The starting design is a 63-residue minibinder with two helices, modelled against a DsrE family protein from the Terrabacteria group.

Target sequence: MDHRRRWASWFWLAWLVLFTACSTGPAAQPVAPSPIEEPETVEAEPTAAPATEVITDSAALALETDHGLLINLTTDDTWSANMALNLATTARNQGLDPVVVFLNVRGVYLADRERMPATEGNSDLTIHEKIQALVDAGGQVIACPSCSEEAGLTQADYLDGVVIGEPGEIVPLLANSAITVISYPGPNRTE

Starting design: SLEEFFENFEKMERNWEKRFRKLRRRAEEEGEDVAEEYRELLKKFERQKKPYLDHLARMLAKL

Predicted complex (target, then binder):
């Protein structure tokens, strides 16, 4: 059975027939795109952070502007990857810093420009576009160096903005109590 | 590989079919007028197909 026939028949799933019974009005276009907001010159307020170590118990654990996220993404399962990237981008947009996605084991394949991972759920973006969106938001995507070597992937094989890390580069993040670590181990890894 | 690409493309299409199915259910079960949402969803689907088709073209150019 030819896969092209199955592919073409998906586009013929009665969606056109279903909507021909619905008289749609003329296309209402949004007439006015919002004017591009003039970039406000965000003057960095160099309110010098005095290096005082006097912190209340709650403040030491919940410095929201200084709280970071490390995502240990070890799988190329696209449902897991989609969720991990959504969380990372949301966290970055809410002001967490650093936000790091560490691609290791099979997770390195997600960023291979020679692959096209499946889009998941109700996402409007591909997995590759989500990786780019995270980087554009100021997040970091780091690929495991030994896993990259094992997979046969070089820096040139990765999407722009994805960097093969140095050995031990992640360890300071694991040791930092202001950084939450979340792991996505994949659905079938019991070992 | 081309086989892996088509598997991923079909999975993407199935996920989009689920989104359209939810919209159809709202129209049928709740009587909502969903025409504008359908047009927007269709535009998003066409936009998402483009990177897949561009990638396929690049894979075929290497053969």
């Amino acid at each position: 059975m030819d896969h092209r026939r199955r592919w073409a028949s998906w586009f013929w799933l009665a969606w056109l027939v279903l909507f021909t019974a619905c008289s749609t009005g003329p296309a209402a276009q949004p007439v006015a795109p919002s004017p591009i907001e003039e970039p406000e010159t965000v003057e960095a307020e160099p309110t010098a952070a005095p290096a005082t170590e006097v912190i209340t118990d709650s403040a030491a654990l919940a410095l929201e502007t200084d709280h970071g996220l490390l995502i240990n993404l070890t799988t190329d399962d696209t449902w897991s990857a989609n969720m991990a990237l959504n969380l990372a981008t949301t966290a970055r947009n809410q002001g967490l810093d650093p936000v790091v996605v560490f691609l290791n084991v099979r997770g390195v394949y997600l960023a291979d420009r020679e692959r096209m991972p499946a889009t998941e759920g109700n996402s409007d973006l591909t997995i590759h576009e989500k990786i780019q969106a995270l980087v554009d938001a100021g997040g970091q995507v780091i690929a495991c160096p030994s896993c990259s070597e094992e997979a046969g992937l070089t820096q040139a094989d990765y999407l722009d903005g994805v960097v093969i890390g140095e050995p031990g580069e992640i360890v300071p993040l694991l040791a930092n109590s202001a950084i939450t670590v979340i792991s996505y181990p994949g659905p079938n890894r019991t070992e | 590989s081309l086989e892996e690409f088509f598997e991923n493309f079909e999975k993407m299409e199935r996920n989009w079919e689920k989104r359209f199915r939810k919209l159809r259910r709202r129209a049928e079960e709740e009587g909502e007028d969903v025409a504008e949402e359908y047009r927007e969803l269709l535009k998003k689907f066409e936009r998402q197909k483009k990177p897949y088709l561009d990638h396929l073209a690049r894979m075929l150019a290497k053969l």

Both helices lie against a target loop running from Glu114 to Asp124. From the first helix, Asn8 and Asn15 hydrogen-bond to the loop's backbone, while Glu4, Lys11 and Arg19 form salt bridges. From the second, Gln48 and Tyr52 converge on target Thr119. Other binder side chains rest on aromatic residues near the target's N-terminus. All structures and effects here come from computational prediction, and real binding may differ. Each design mutates the working design, meaning the best one so far.

Glutamate in place of Lys11 is predicted to impair binding. The lysine hydrogen-bonds to target Thr78, rests on Ala118 and pairs with Glu120. The mutant cannot be placed reliably, so repulsion from Glu120 and loss of the Ala118 contact are only inferred causes.

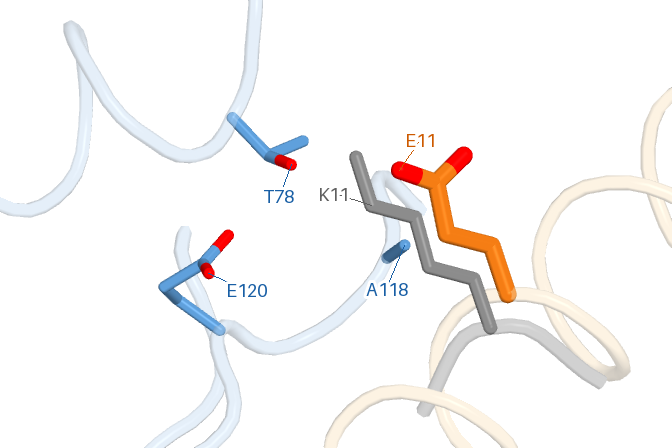
Glutamate (orange) in place of binder Lys11 (gray), with target Thr78, Ala118 and Glu120 (blue). These views use one predicted model apiece and draw its polar contacts as dashes; a bond that most other predictions lack is treated as absent in the text.

With threonine in place of Gln48 and valine in place of Tyr52, predicted affinity decreases. Both original residues hydrogen-bond to target Thr119 and to the loop's backbone, and the tyrosine also lies against Met116. The shorter replacements probably cannot reach these partners, but there is no dependable pose, and neither mutation is tested alone.

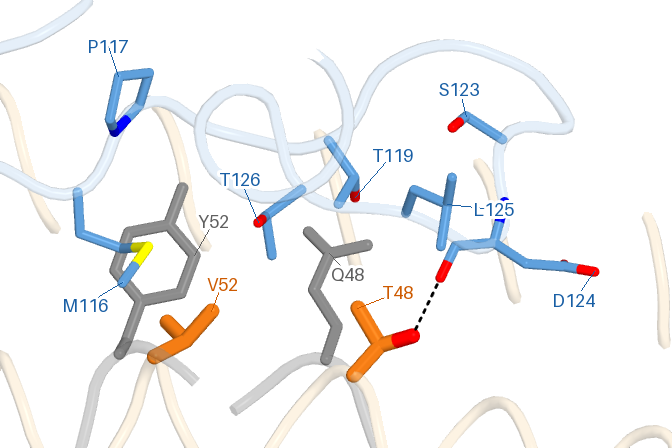
Threonine and valine in place of binder Gln48 and Tyr52, with target residues including Met116, Thr119 and Asp124.

Histidine in place of Gln48 is far superior by the score. It keeps the hydrogen bonds to target Thr119 and the Asp124 backbone, gives up the one to Ser123, and adds packing against Leu125 and Thr126. The binder shifts, and its His55 leaves target Arg115. The imidazole ring appears to suit this site because it combines hydrogen bonding with a flat surface that covers more of the loop. This becomes the working design.

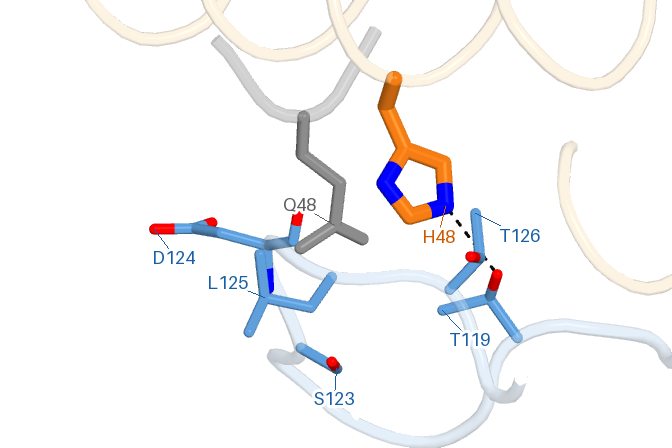
Histidine in place of binder Gln48, with target Thr119 and Ser123 to Thr126.

Glutamate in place of Arg39, together with valine in place of Pro51, is predicted to improve binding. Both are in the second helix, where position 39 has no lasting target contact before or after. The proline only grazes target Met116, Thr126 and Glu129, whereas valine settles against Thr126. In the shifted pose, binder Arg47 gains a salt bridge to target Glu129 and a hydrogen bond to the Asp124 backbone, and binder Asn15 meets target Thr119. Removing proline may also regularize the helix, although the two mutations' effects cannot be separated. Both are carried forward.

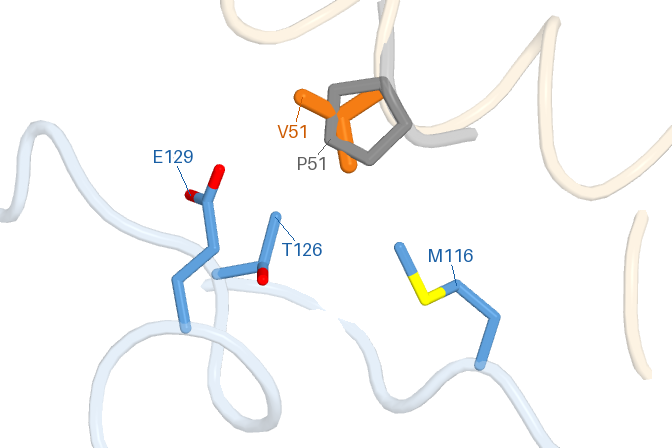
Valine in place of binder Pro51, with target Met116, Thr126 and Glu129 and the old binder overlaid on the new pose.

Aspartate in place of Glu17 and phenylalanine in place of Arg24 leave predicted affinity about the same. The original first-helix residues only brush target tryptophans. Aspartate hydrogen-bonds to target Trp15 and contacts Phe19, while phenylalanine lies against target Phe11 and Trp15. Binder Asn15 loses its packing on target Thr119. The added contacts bring no net benefit, and neither mutation is kept.

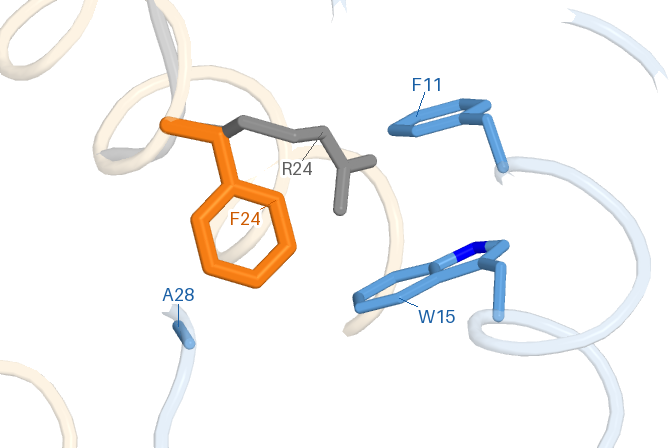
Phenylalanine in place of binder Arg24, with target Phe11, Trp15 and Ala28 and the old binder overlaid on the new pose.

A design with histidine in place of Arg24 is comparable by the score. The arginine's marginal contact with target Trp12 gives way to no persistent contact, so there seems little to lose here. Arg24 stays.

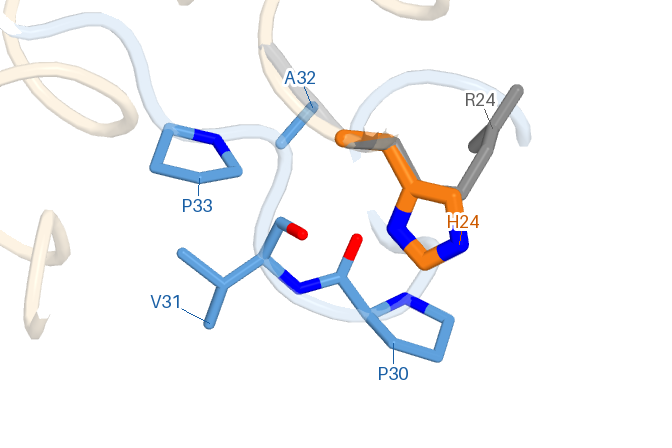
Histidine in place of binder Arg24, with target Pro30 to Pro33 and the old binder overlaid on the new pose.

Phenylalanine in place of Met12, combined with glutamine in place of His48, is inferior by the score. Either residue at position 12 only skims target Ala118 and Thr119. Glutamine recovers the bond to the target's Ser123 backbone but loses the packing on Leu125 and Thr126, and binder Val51 also parts from Thr126. The earlier single mutation at position 48 makes loss of histidine the likely cause, though phenylalanine may contribute.

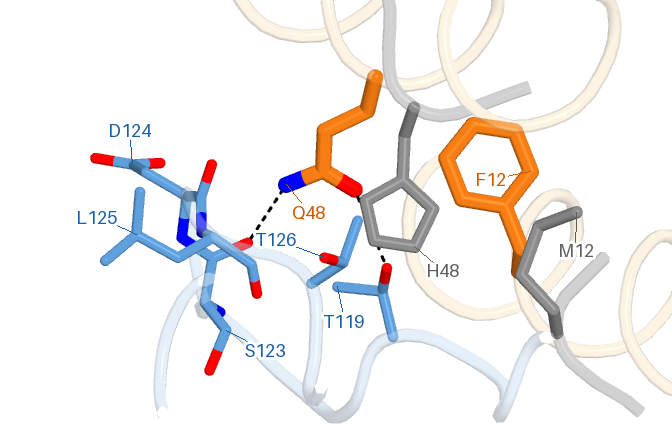
Glutamine and phenylalanine in place of binder His48 and Met12, with target Thr119 and Ser123 to Thr126.

With tryptophan in place of Asn8 and alanine in place of Arg47, predicted affinity decreases sharply. Tryptophan lies along target Arg115 to Pro117 but lacks the asparagine's hydrogen bond to the Met116 backbone. Alanine forfeits the arginine's links to target Asp124 and Glu129. Binder Asn15 also moves its hydrogen bond from the backbone of target Gly121 to that of Thr119. Bulk apparently does not compensate for these polar anchors, although each mutation's share is unknown.

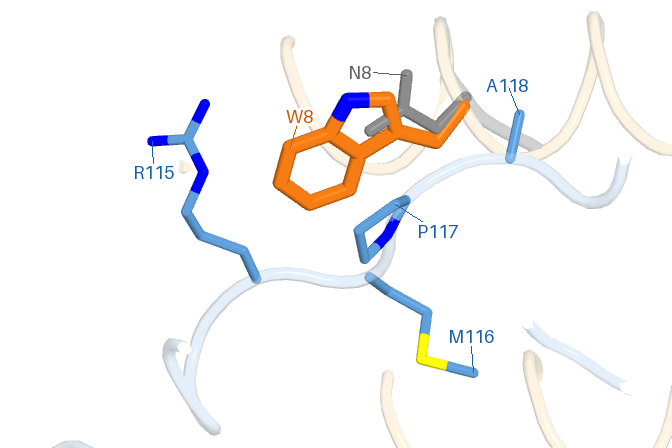
Tryptophan in place of binder Asn8, with target Arg115 to Ala118 and the old binder overlaid on the new pose.

Alanine in place of Glu4 is predicted to impair binding. It removes the salt bridge between the start of the first helix and target Arg115, and binder Asn15 again trades target Gly121 for Thr119 as the pose moves. The charge pair plausibly helps hold the helix in register with the loop.

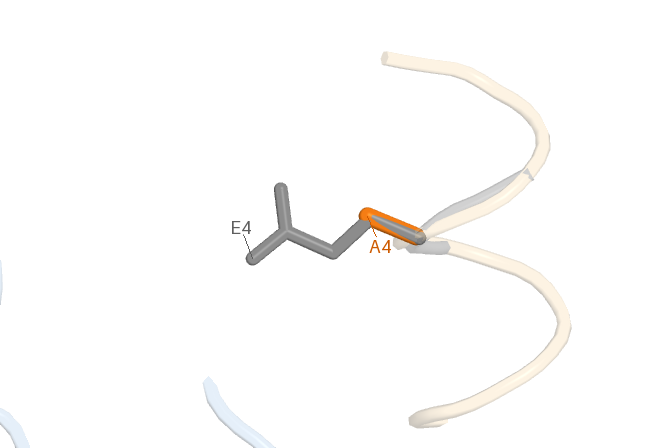
Alanine in place of binder Glu4, with the old binder overlaid on the new pose and no target residue near enough to draw.

Phenylalanine in place of Leu42 has little effect on predicted affinity. This second-helix leucine scarcely reaches target Ser23, and the larger ring finds no steady partner. The mutation is set aside.

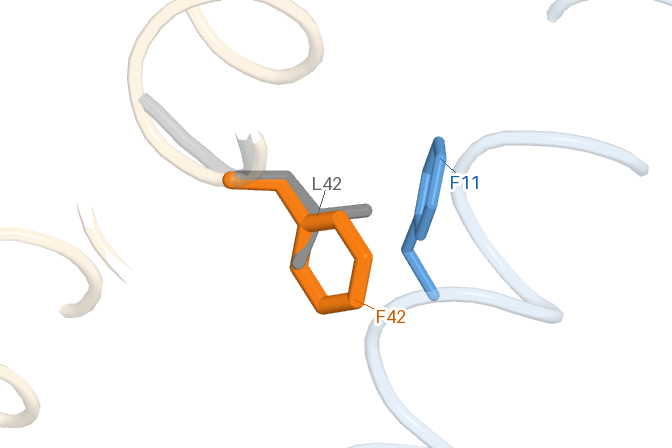
Phenylalanine in place of binder Leu42, with target Phe11 and the old binder overlaid on the new pose.

Tyrosine in place of Phe45 is level with the working design by the score. The phenylalanine, on the second helix, sits against target Trp15 and Phe19, while tyrosine holds neither contact. This suggests that the aromatic patch contributes little. Phe45 is retained.

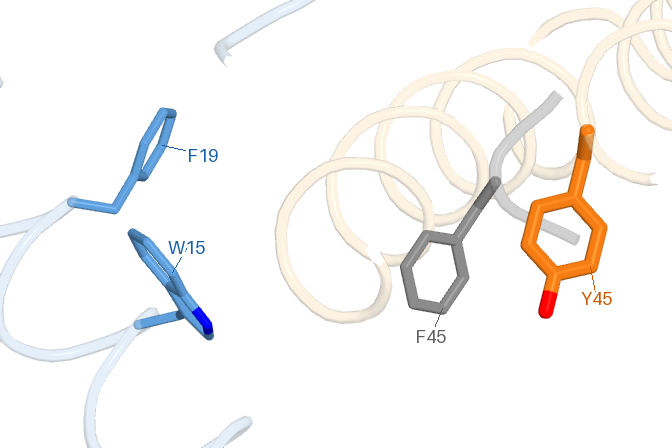
Tyrosine in place of binder Phe45, with target Trp15 and Phe19.

Isoleucine in place of Asn8 with leucine in place of His55 is far inferior by the score. In the working design, Asn8 bonds to the backbone of target Met116, and His55 rests on Glu114 and Met116. The mutant yields no trustworthy pose. Both designs that replace Asn8 fare much worse, consistent with a need for its small polar amide, but each carries a second mutation.

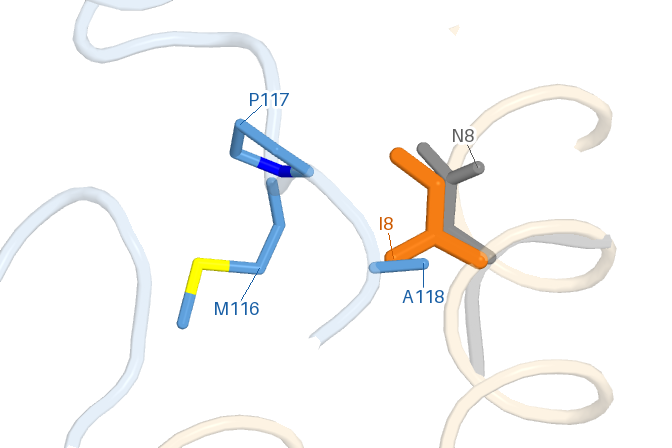
Isoleucine in place of binder Asn8, overlaid on the earlier pose, with target Met116, Pro117 and Ala118.

Serine in place of Ala35 is predicted to leave binding essentially unchanged. The alanine, on the second helix, makes only glancing contact with target Ala27, and the added hydroxyl gains no regular partner. It is not adopted.

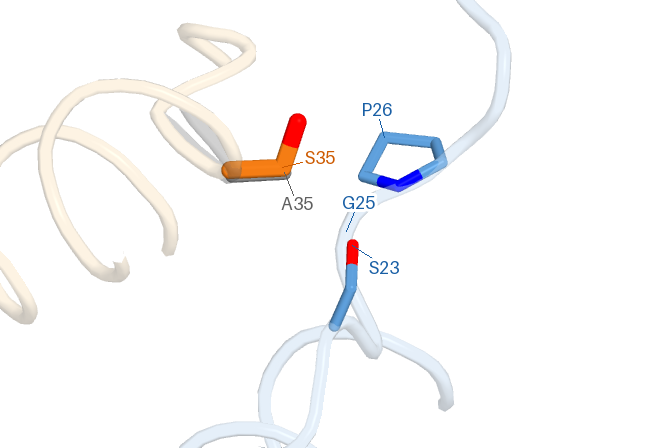
Serine in place of binder Ala35, with target Ser23, Gly25 and Pro26 and the old binder overlaid on the new pose.

With glutamate in place of Arg14, predicted affinity holds about steady. Neither side chain engages the target consistently, which may be why the charge reversal is tolerated. Binder Arg26 gains contact with target Pro30 to no evident advantage, and the working design stands.

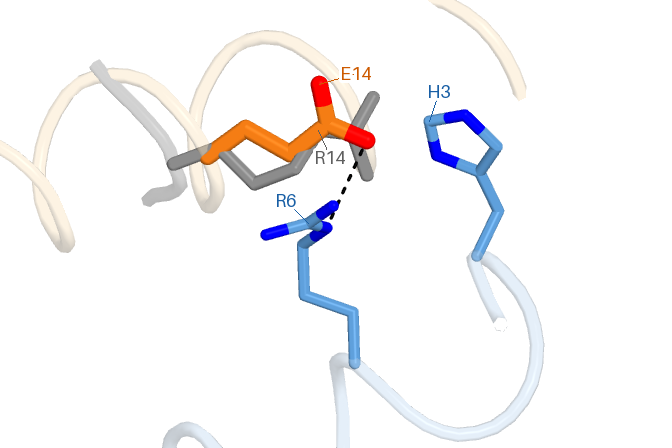
Glutamate in place of binder Arg14, with target His3 and Arg6.

With leucine in place of Glu13, predicted affinity increases. The glutamate lies against target Trp15, whereas leucine has no sustained target contact, so the local contacts do not explain the gain. The effect may be indirect: leucine favors helices, and in the shifted pose nearby binder Asn15 packs against target Gly121 instead of Thr119. The mutation joins the working design.

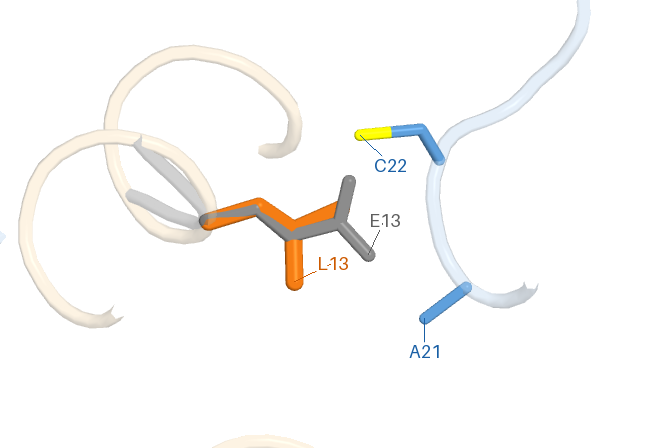
Leucine in place of binder Glu13, with target Ala21 and Cys22 and the old binder overlaid on the new pose.

Proline in place of Lys11 is inferior by the score. The lysine, by now without its salt bridge, still packs against target Ala118, which proline hardly reaches. Binder Phe5 and Met12 lose their packing on target Met116 and Thr119, respectively, and binder His55 loses a hydrogen bond to the target's Glu114 backbone. Proline lacks a backbone amide hydrogen and probably distorts the first helix.

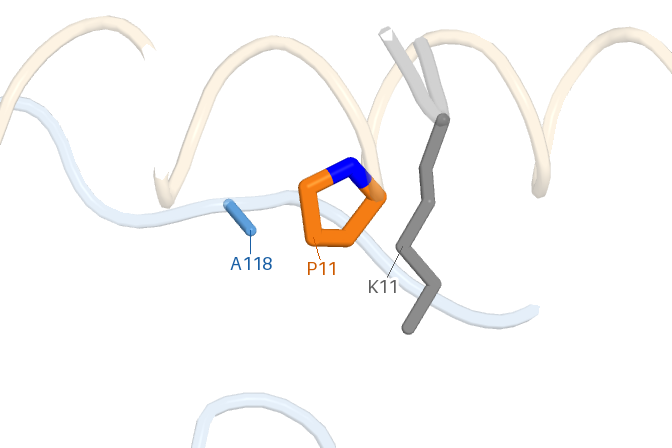
Proline in place of binder Lys11, with target Ala118.

The best design overall carries leucine in place of Glu13, glutamate in place of Arg39, histidine in place of Gln48 and valine in place of Pro51. It is far superior to the start by the score, and its interface is predicted with confidence.

Final design: SLEEFFENFEKMLRNWEKRFRKLRRRAEEEGEDVAEEYEELLKKFERHKKVYLDHLARMLAKL

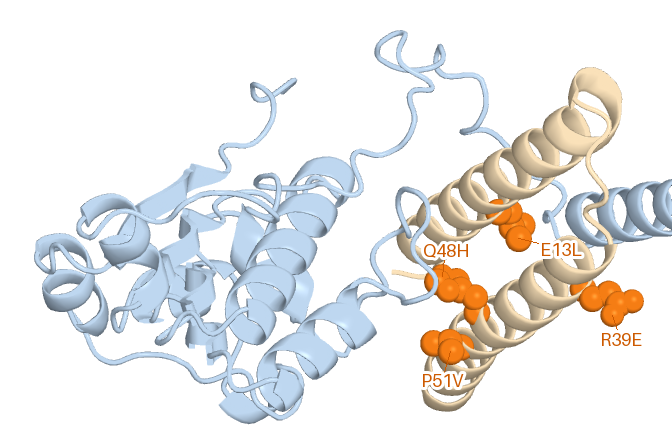
The final complex, with the target pale blue, the binder pale orange and the side chains that differ from the start as orange spheres.

The predictions favor a binder that follows the target from Glu114 to Glu129 and hydrogen-bonds to the loop's backbone. At the center, they prefer histidine at binder position 48, a polar ring that both bonds and packs, beside Tyr52 and a compact hydrophobic residue such as Val51. The amides of binder Asn8 and Asn15 and the ring of His55 supply further backbone bonds, and Lys11 covers target Ala118. Complementary charges surround these contacts: binder Glu4 meets target Arg115, Arg19 and Lys44 meet target Asp124, Arg47 meets target Glu129, and Lys62 meets target Glu114. Of these pairs, only the first is tested alone. Leucine is favored at position 13, apparently indirectly.

The predictions disfavor glutamate or proline at position 11 and removal of the Glu4 side chain. On the evidence of paired mutations, they also disfavor hydrophobic replacements for Asn8 and His55 and shorter side chains at positions 47, 48 and 52. Added contacts with the target's N-terminal aromatic residues bring no predicted gain.